Target, a DUF3168 domain-containing protein from Actinomycetes: MNTAREPFAHDAVLVLDPDGDENAPGGAITVALCGSWTHEPPCPLAPHHTRVHRHGSEVVLRLLFAADPADEPRVRRLVDDVLARGWGDTPEGSRTTWQLIESGPSPVDFAEQDHAQRLTRS

Starting binder, a nanobody (VHH): DVQLVESGGGLVQAGGSLGLSCAASGTDIDYKIMGWYRQAPGKQREMVATSLFGGRALYADSAKGRFTISRDNAKNTVYLQMNSLKPEDTAVYYCNYYSNTIGGPGADYWGQGTQVTVSS

Predicted starting complex, target first:
Amino acid sequence: MNTAREPFAHDAVLVLDPDGDENAPGGAITVALCGSWTHEPPCPLAPHHTRVHRHGSEVVLRLLFAADPADEPRVRRLVDDVLARGWGDTPEGSRTTWQLIESGPSPVDFAEQDHAQRLTRS
Amino acid sequence: DVQLVESGGGLVQAGGSLGLSCAASGTDIDYKIMGWYRQAPGKQREMVATSLFGGRALYADSAKGRFTISRDNAKNTVYLQMNSLKPEDTAVYYCNYYSNTIGGPGADYWGQGTQVTVSS
Repeated sequence: MNTAREPFAHDAVLVLDPDGDENAPGGAITVALCGSWTHEPPCPLAPHHTRVHRHGSEVVLRLLFAADPADEPRVRRLVDDVLARGWGDTPEGSRTTWQLIESGPSPVDFAEQDHAQRLTRS
Repeated sequence: DVQLVESGGGLVQAGGSLGLSCAASGTDIDYKIMGWYRQAPGKQREMVATSLFGGRALYADSAKGRFTISRDNAKNTVYLQMNSLKPEDTAVYYCNYYSNTIGGPGADYWGQGTQVTVSS
């Protein structure tokens, strides 16, 4: 059964090691969802975008993804599993480690609607 | 159109307690990271407590063991219970919400602040 993709959001809070790359968790998510973080979308399972922000001593990650609603639980499990794994490699070959403090679903924000719609078309 | 309104500040003697409230409008605090910051005269604004989207709380070292952040999502309100107050806690206390929205501008939203004065 074919269904249209819908947008979803997922948030996480992490503590990176002091010299860690704040982009490594987002890269690890991309590898987990798409099999590679090189070059090209579209990611067949879940086109996505991440944004990171330092909040005090932690890093706050927001993930916006598009998926068939039947796949939403699978996408969220893959994201949670890779974040719980607690490491990711950069393209340059260096490893960043982190402690996952919290992750879970959240609603898509009204301000994200244009970006969310673009993801559903990818 | 997001508004944060703090209340509950006042004058209190050292060792005393005070409860602050922050009523939010224009946004639903469910799934949001909410925080309390403070600014003493001549100092930079500093984080005091943060309530994460899943209900975990983070505290500045100066607040640990004395302050408790909580929220009531049904009332769209965030609280800061401050116990064992010290003169060093004297500051204007601000409620905060940071928008980490993808595709939009990142922005901090602040309340007007509420004064807490701790006398020795």

The site is mostly strand surface. The binder's CDR2 lies against target D11 to V13 and I101 to S103, while CDR1 touches target V60 and the loop at S106 and P107. CDR3 meets the strands carrying target H49 to H53 and R62 to L64, and reaches helical E112 and H115. Both chains are numbered sequentially, without an antibody numbering scheme, and every change is in the binder. Nothing here comes from a binding experiment: structures and outcomes are all predictions.

Trial 1 combines L52N and T101R. Binder L52 rests against target V13 and E102, while T101 contacts target D109, A111 and E112 and makes a backbone hydrogen bond to R51. The variant is a far poorer predicted binder than the starting design, with no reliable placement on the target. Putting a polar amide beside a valine may be costly, but the two changes cannot be separated here.

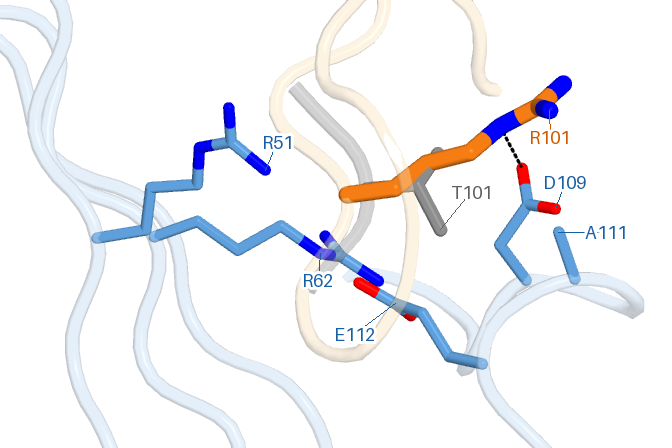
T101R near target R51, R62, D109, A111 and E112, with the old side chain gray, the new one orange and target residues blue. Dashes in these pictures mark polar contacts in a single prediction; some don't hold up in repeat predictions, and the text doesn't count them.

Trial 2 pairs L58Y with G103Y. Binder L58 lies against target E58, and G103 only grazes target H115. The pair ranks much lower, and the model cannot settle on a complex. Either ring could crowd the interface, and replacing glycine may also restrict the CDR3 backbone.

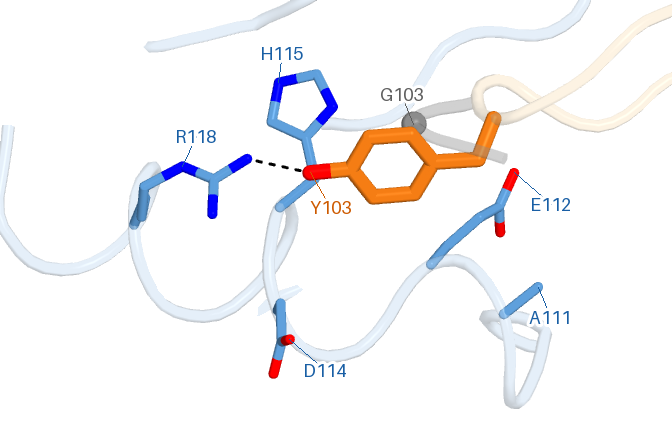
G103Y beside target A111, E112, D114, H115 and R118.

Trial 3 makes the single change I102V. This binder isoleucine sits among target H49, T50, R51, R62, L63, L64, E112 and H115, with a backbone hydrogen bond to E112. The change is computed to be unfavorable, and the binding geometry becomes uncertain. Valine is just one methylene smaller, which suggests that this pocket needs a side chain with enough reach.

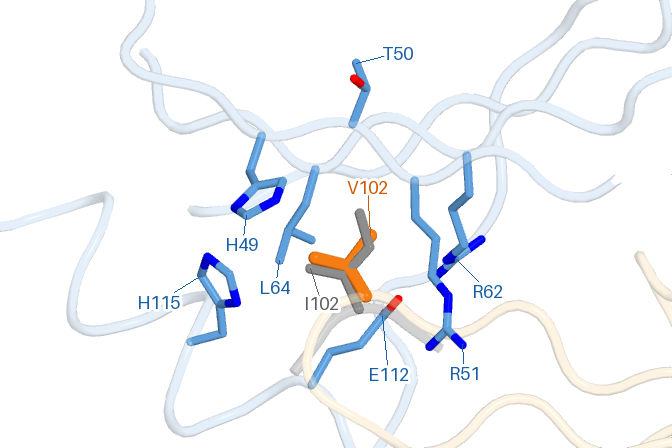
I102V among target H49, T50, R51, R62, L64, E112 and H115.

Trial 4 brings together F53Y, L58K and T101S. Binder F53 covers target D11, A12, V13, E102 and S103, and its backbone bonds to E102. L58 touches target E58, and T101 sits by target R51, D109, A111 and E112. This design ranks far lower and has no dependable docked structure. All three changes make contacting side chains more polar, but none can be singled out.

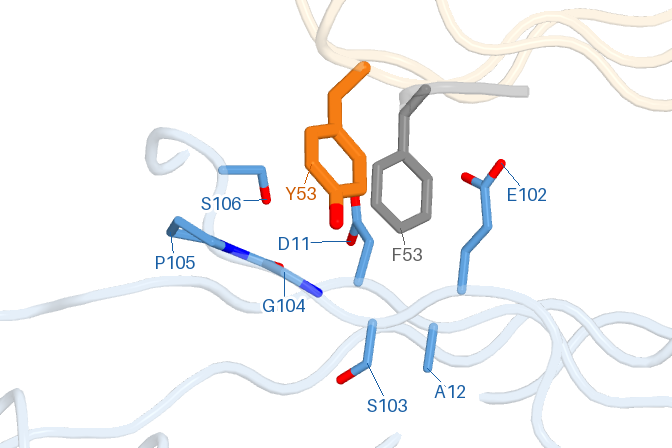
F53Y with target D11, A12 and E102 through S106.

Trial 5 tests G104L, at a CDR3 glycine whose backbone hydrogen bonds to target R51. The result is a better predicted binder. Leucine keeps that bond and adds no packing of its own. Elsewhere, binder K32 gains a salt bridge to target D109, and the G55 and R56 backbones bond to target E102, although binder N100, T101 and I102 lose some packing. Leucine may limit the loop's flexibility and help the binder seat differently, but its own contacts do not explain the gain. G104L is carried forward.

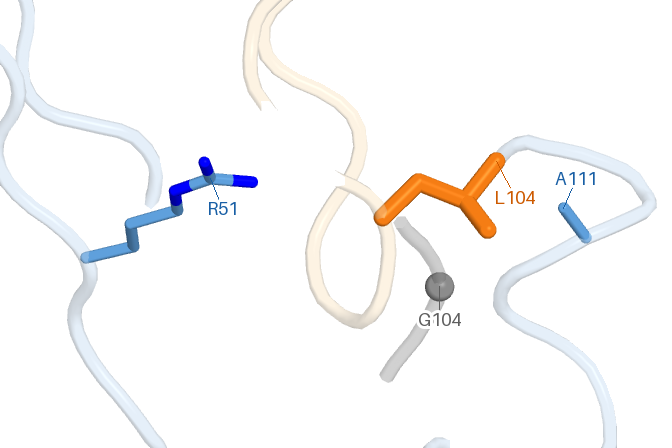
G104L next to target R51 and A111.

Trial 6 applies I33F, L58K and L104F. Binder I33 contacts target V60, L58 now only brushes target E58 and I101, and L104 holds the backbone bond to target R51. Against the best design so far, the set is computed to be strongly unfavorable, and no trustworthy complex emerges. A phenylalanine may be too bulky at either position, though the lysine could also contribute.

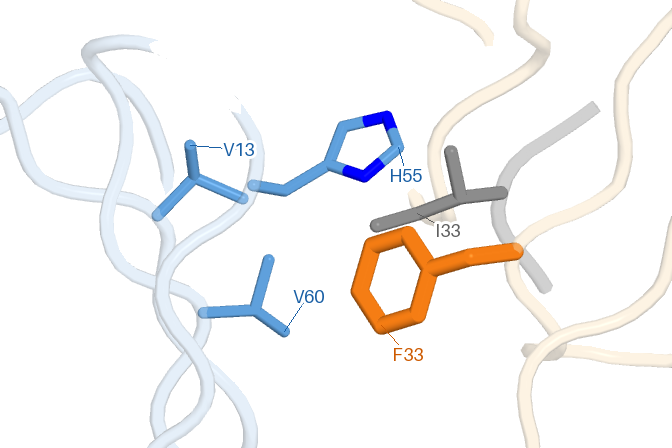
I33F facing target V13, H55 and V60.

Trial 7 combines F53N and T101S. Binder F53 spans target D11 to V13, E102 and S103, while T101 hydrogen bonds to target R51 and D109 and lies against E112. The variant is a much poorer predicted binder. Serine keeps both hydrogen bonds, and CDR3 recovers some packing. Asparagine, however, trades the ring's broad contact for a hydrogen bond to target D11, and the backbones at binder positions 53 to 55 let go of target E102. The damage centers on CDR2, so losing the ring is the likelier cause.

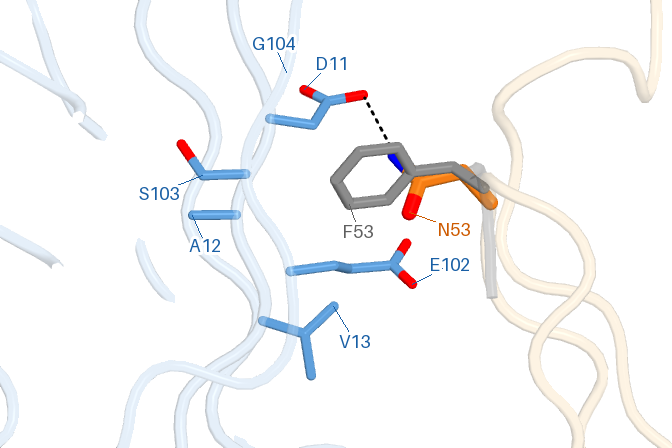
F53N against target D11, A12, V13, E102, S103 and G104.

Trial 8 introduces Y31W, Y98T and D108S. Binder Y31 lies along target P105 to P107. Y98 hydrogen bonds to target H53 and contacts H55 and V60, and D108 hydrogen bonds to target H55. Together they rank far lower, leaving the binder's position unresolved. Shortening both partners of the target histidines could explain this, as could the larger ring in CDR1.

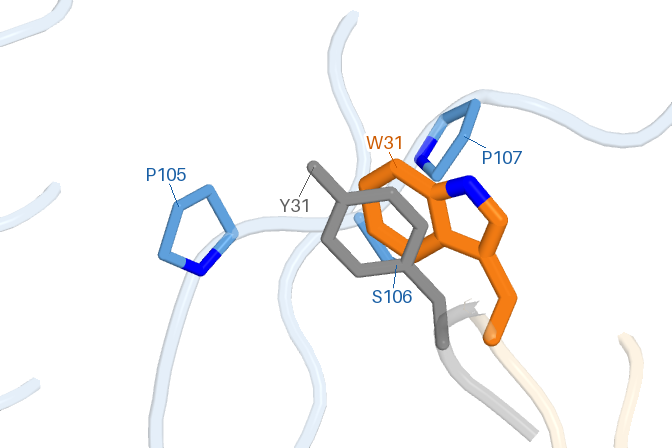
Y31W near target P105, S106 and P107, with the variant laid onto the earlier design's pose.

Trial 9 returns to I102V, now with L104 present. The isoleucine contacts target H49, R51, R62, L64 and E112, and its backbone bonds to E112. This time the change is computed to be highly unfavorable, again without a credible binding mode. The need for reach in this pocket seems to persist in the new background.

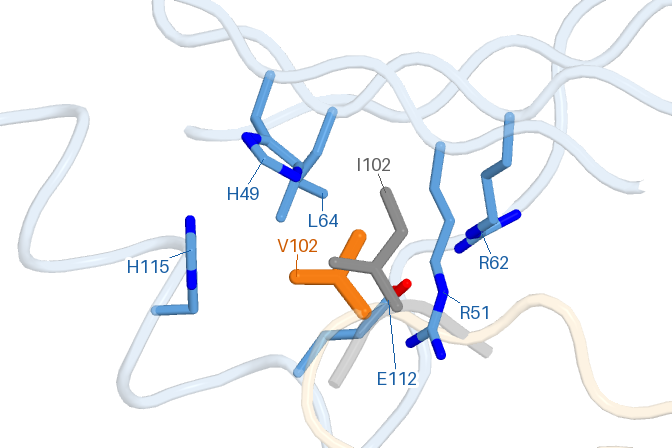
I102V surrounded by target H49, R51, R62, L64, E112 and H115.

Trial 10 joins Y31G to I102V, replacing the binder's ring on target P105 to P107 and its isoleucine in the pocket by target L64. The design ranks much lower and cannot be placed with confidence. Since I102V does that by itself, the trial says little about position 31.

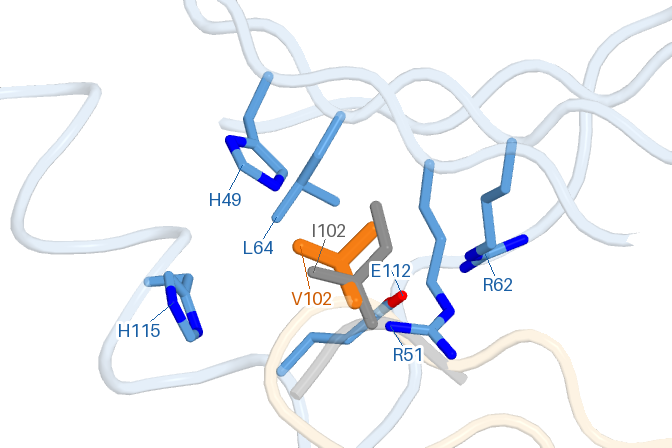
I102V with target H49, R51, R62, L64, E112 and H115.

Trial 11 tries G55K and I102Y. Binder G55 makes a backbone bond to target E102, and I102 occupies the pocket lined by target H49, R51, R62, L64 and E112. The outcome is a poorer predicted binder. Tyrosine keeps the backbone bond to target E112 and adds T50 and H115, while losing R62. Lysine hardly touches target E102, and both binder 55 and R56 lose their backbone bonds to it. The pocket apparently can admit a larger residue, so the cost may lie in the CDR2 turn, though neither change is isolated.

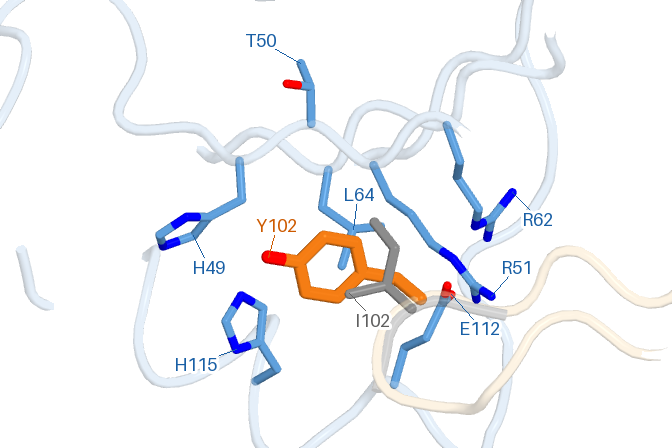
I102Y among target H49, T50, R51, R62, L64, E112 and H115.

Trial 12 pairs F53I with Y98F. Binder F53 bridges the target strands at V13 and E102, and Y98 hydrogen bonds to target H53 while contacting H55 and V60. The pair ranks far lower, with no well-defined complex. Both replacements are hydrophobic, so hydrophobicity alone seems insufficient: the flat ring at 53, the hydroxyl at 98, or both may matter.

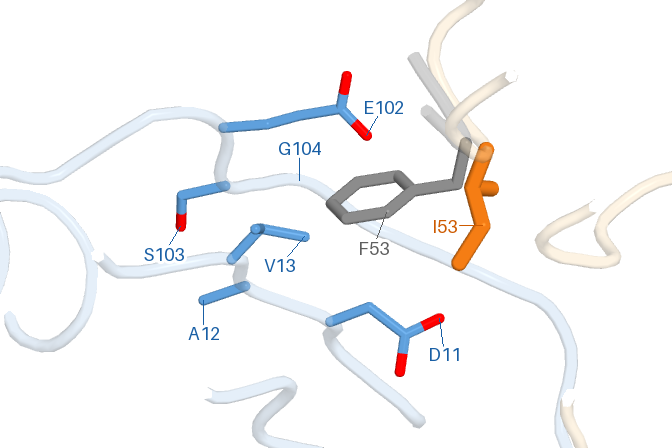
F53I beside target D11, A12, V13, E102, S103 and G104.

Trial 13 combines T101R and G106A. Binder T101 hydrogen bonds to target R51 and D109 and touches E112, while G106 makes only glancing contact with target R51. This variant is a far better predicted binder. Arginine keeps the R51 backbone bond and forms a salt bridge with target D109, despite lying against the like-charged R62. Alanine packs against target H53, which binder Y98 no longer does, and L104 reaches target A111.

Charge pairing and a small added nonpolar contact could both help, and both changes are kept. The result also casts suspicion on L52N in trial 1, although the background differs.

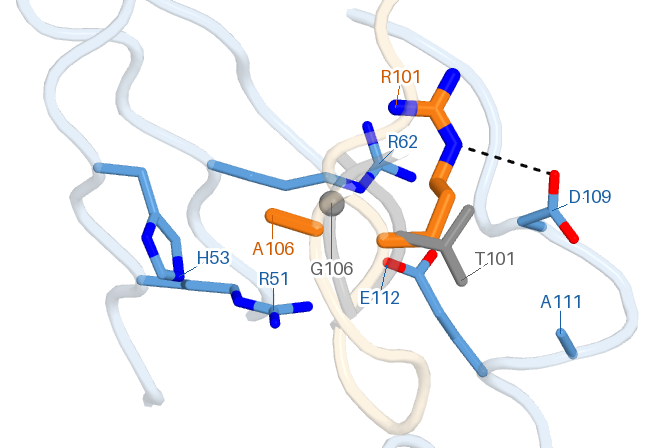
T101R and G106A with target R51, H53, R62, D109, A111 and E112.

Trial 14 tests D30S, at a CDR1 position with no consistent target contact. It ranks about level with the best design so far. Serine finds no partner either, which probably explains why removing the charge matters little. The change is not adopted here.

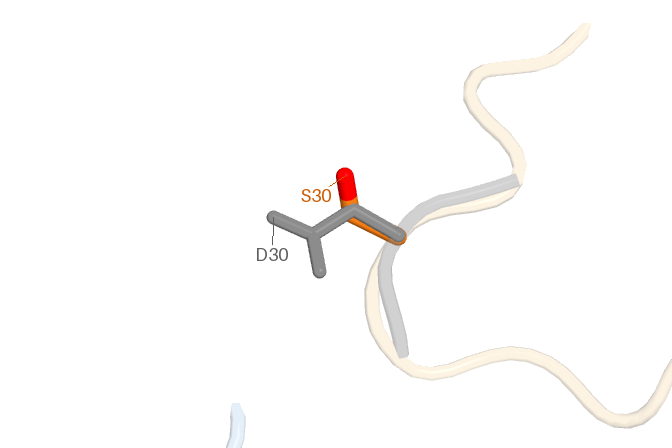
D30S, with no target residue close enough to be drawn.

Trial 15 makes Y31G alone, where the binder's tyrosine rests on target S106 and P107. The change is computed to be strongly unfavorable. Glycine loses that contact and merely skims target D11, and new packing of binder R56 against target E102 does not compensate. Aromatic rings sit well against proline, which may be what the tyrosine provides.

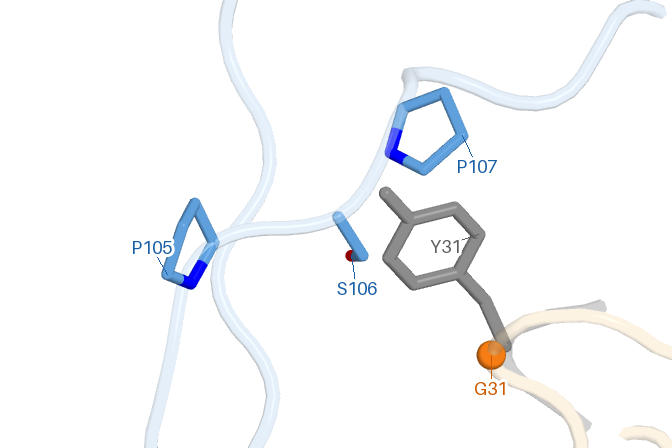
Y31G opposite target P105, S106 and P107.

Trial 16 applies Y31T and G55H, replacing the same binder ring on target S106 and P107 and the glycine whose backbone bonds to target E102. The design ranks much lower. Threonine still contacts S106 and P107, but histidine scarcely meets E102, and binder positions 53 to 55 all lose their backbone bonds to it. F53 also leaves target S103, while Y98 regains packing on target H53. Together with G55K, this suggests that the turn prefers glycine, though the smaller residue at 31 may share the cost.

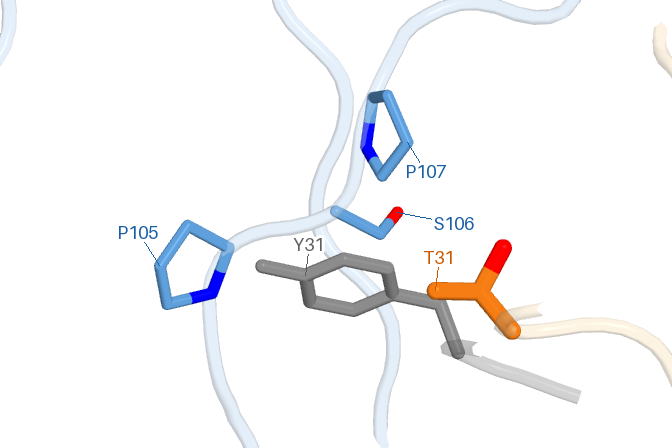
Y31T against target P105, S106 and P107.

Trial 17 brings in D30S, G54L and N100L. Binder D30 has no lasting contact, G54 makes a backbone bond to target E102, and N100 touches target V60 and hydrogen bonds to its backbone. The combination is a better predicted binder. L100 spreads across target R51 to H53 and V60 to R62, with a backbone bond to R62. L54 keeps its bond and adds packing on target E102, while S30 stays free. Binder Y98 gains a hydrogen bond to target H53, and R101 loses both the D109 salt bridge and its closeness to R62.

Since D30S was neutral alone, the leucines probably account for the gain by covering more strand surface, though their shares are unknown. All three changes are carried forward.

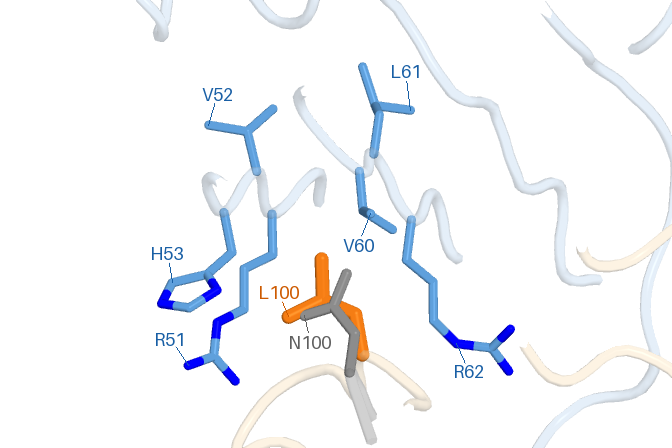
N100L across target R51, V52, H53, V60, L61 and R62.

Trial 18 tests R56I. Binder R56 lies against target I101 and hydrogen bonds to its backbone, while its own backbone bonds to target E102. The ranking is essentially unchanged. Isoleucine packs against both residues and keeps the E102 bond, but the bond to I101 goes, as does the one between binder L100 and target R62. Added packing may offset the lost bonds, and R56 stays.

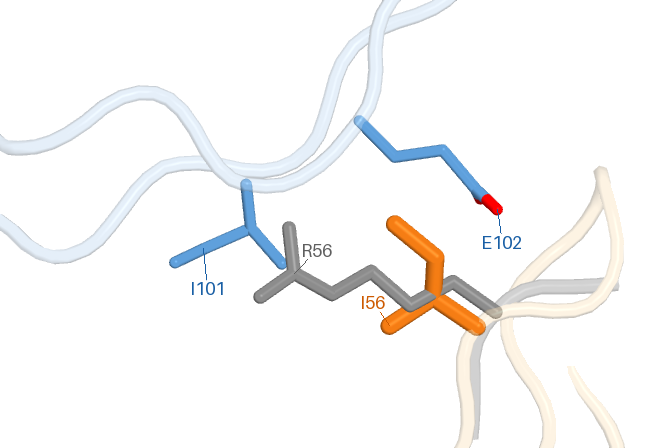
R56I beside target I101 and E102.

The best design overall comes from trial 17. It carries D30S, G54L, N100L, T101R, G104L and G106A, and is a far better predicted binder than the start, with a confidently modelled interface.

Final sequence: DVQLVESGGGLVQAGGSLGLSCAASGTDISYKIMGWYRQAPGKQREMVATSLFLGRALYADSAKGRFTISRDNAKNTVYLQMNSLKPEDTAVYYCNYYSLRIGLPAADYWGQGTQVTVSS

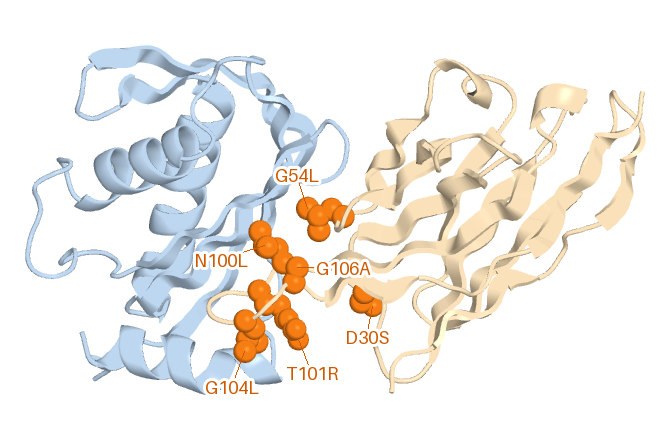
The whole final complex, with the target pale blue, the binder pale orange and the side chains that differ from the start as orange spheres.

For this target, the predictions favor backbone hydrogen bonds supported by well-fitted nonpolar side chains. CDR2 should keep its backbone against target E102, with L52 and F53 covering V13, and glycine at 55. Leucine fits at binder 54, and 56 accepts arginine or isoleucine. In CDR1, the predictions favor tyrosine at 31 on target S106 and P107, while position 30 takes aspartate or serine.

In CDR3, they favor isoleucine at 102 in the pocket by target L64, leucine at 100 across the strands, leucine at 104 and Y98 beside target H53. R101 and A106 are supported as a pair, though the arginine's salt bridge does not persist in the final design.

The clearest things to avoid are shortening binder I102 to valine and stripping Y31 to glycine. Replacing F53, adding bulk at 55, or changing I33, L52, L58, Y98 or G103 also looks risky, but that evidence comes only from combined changes.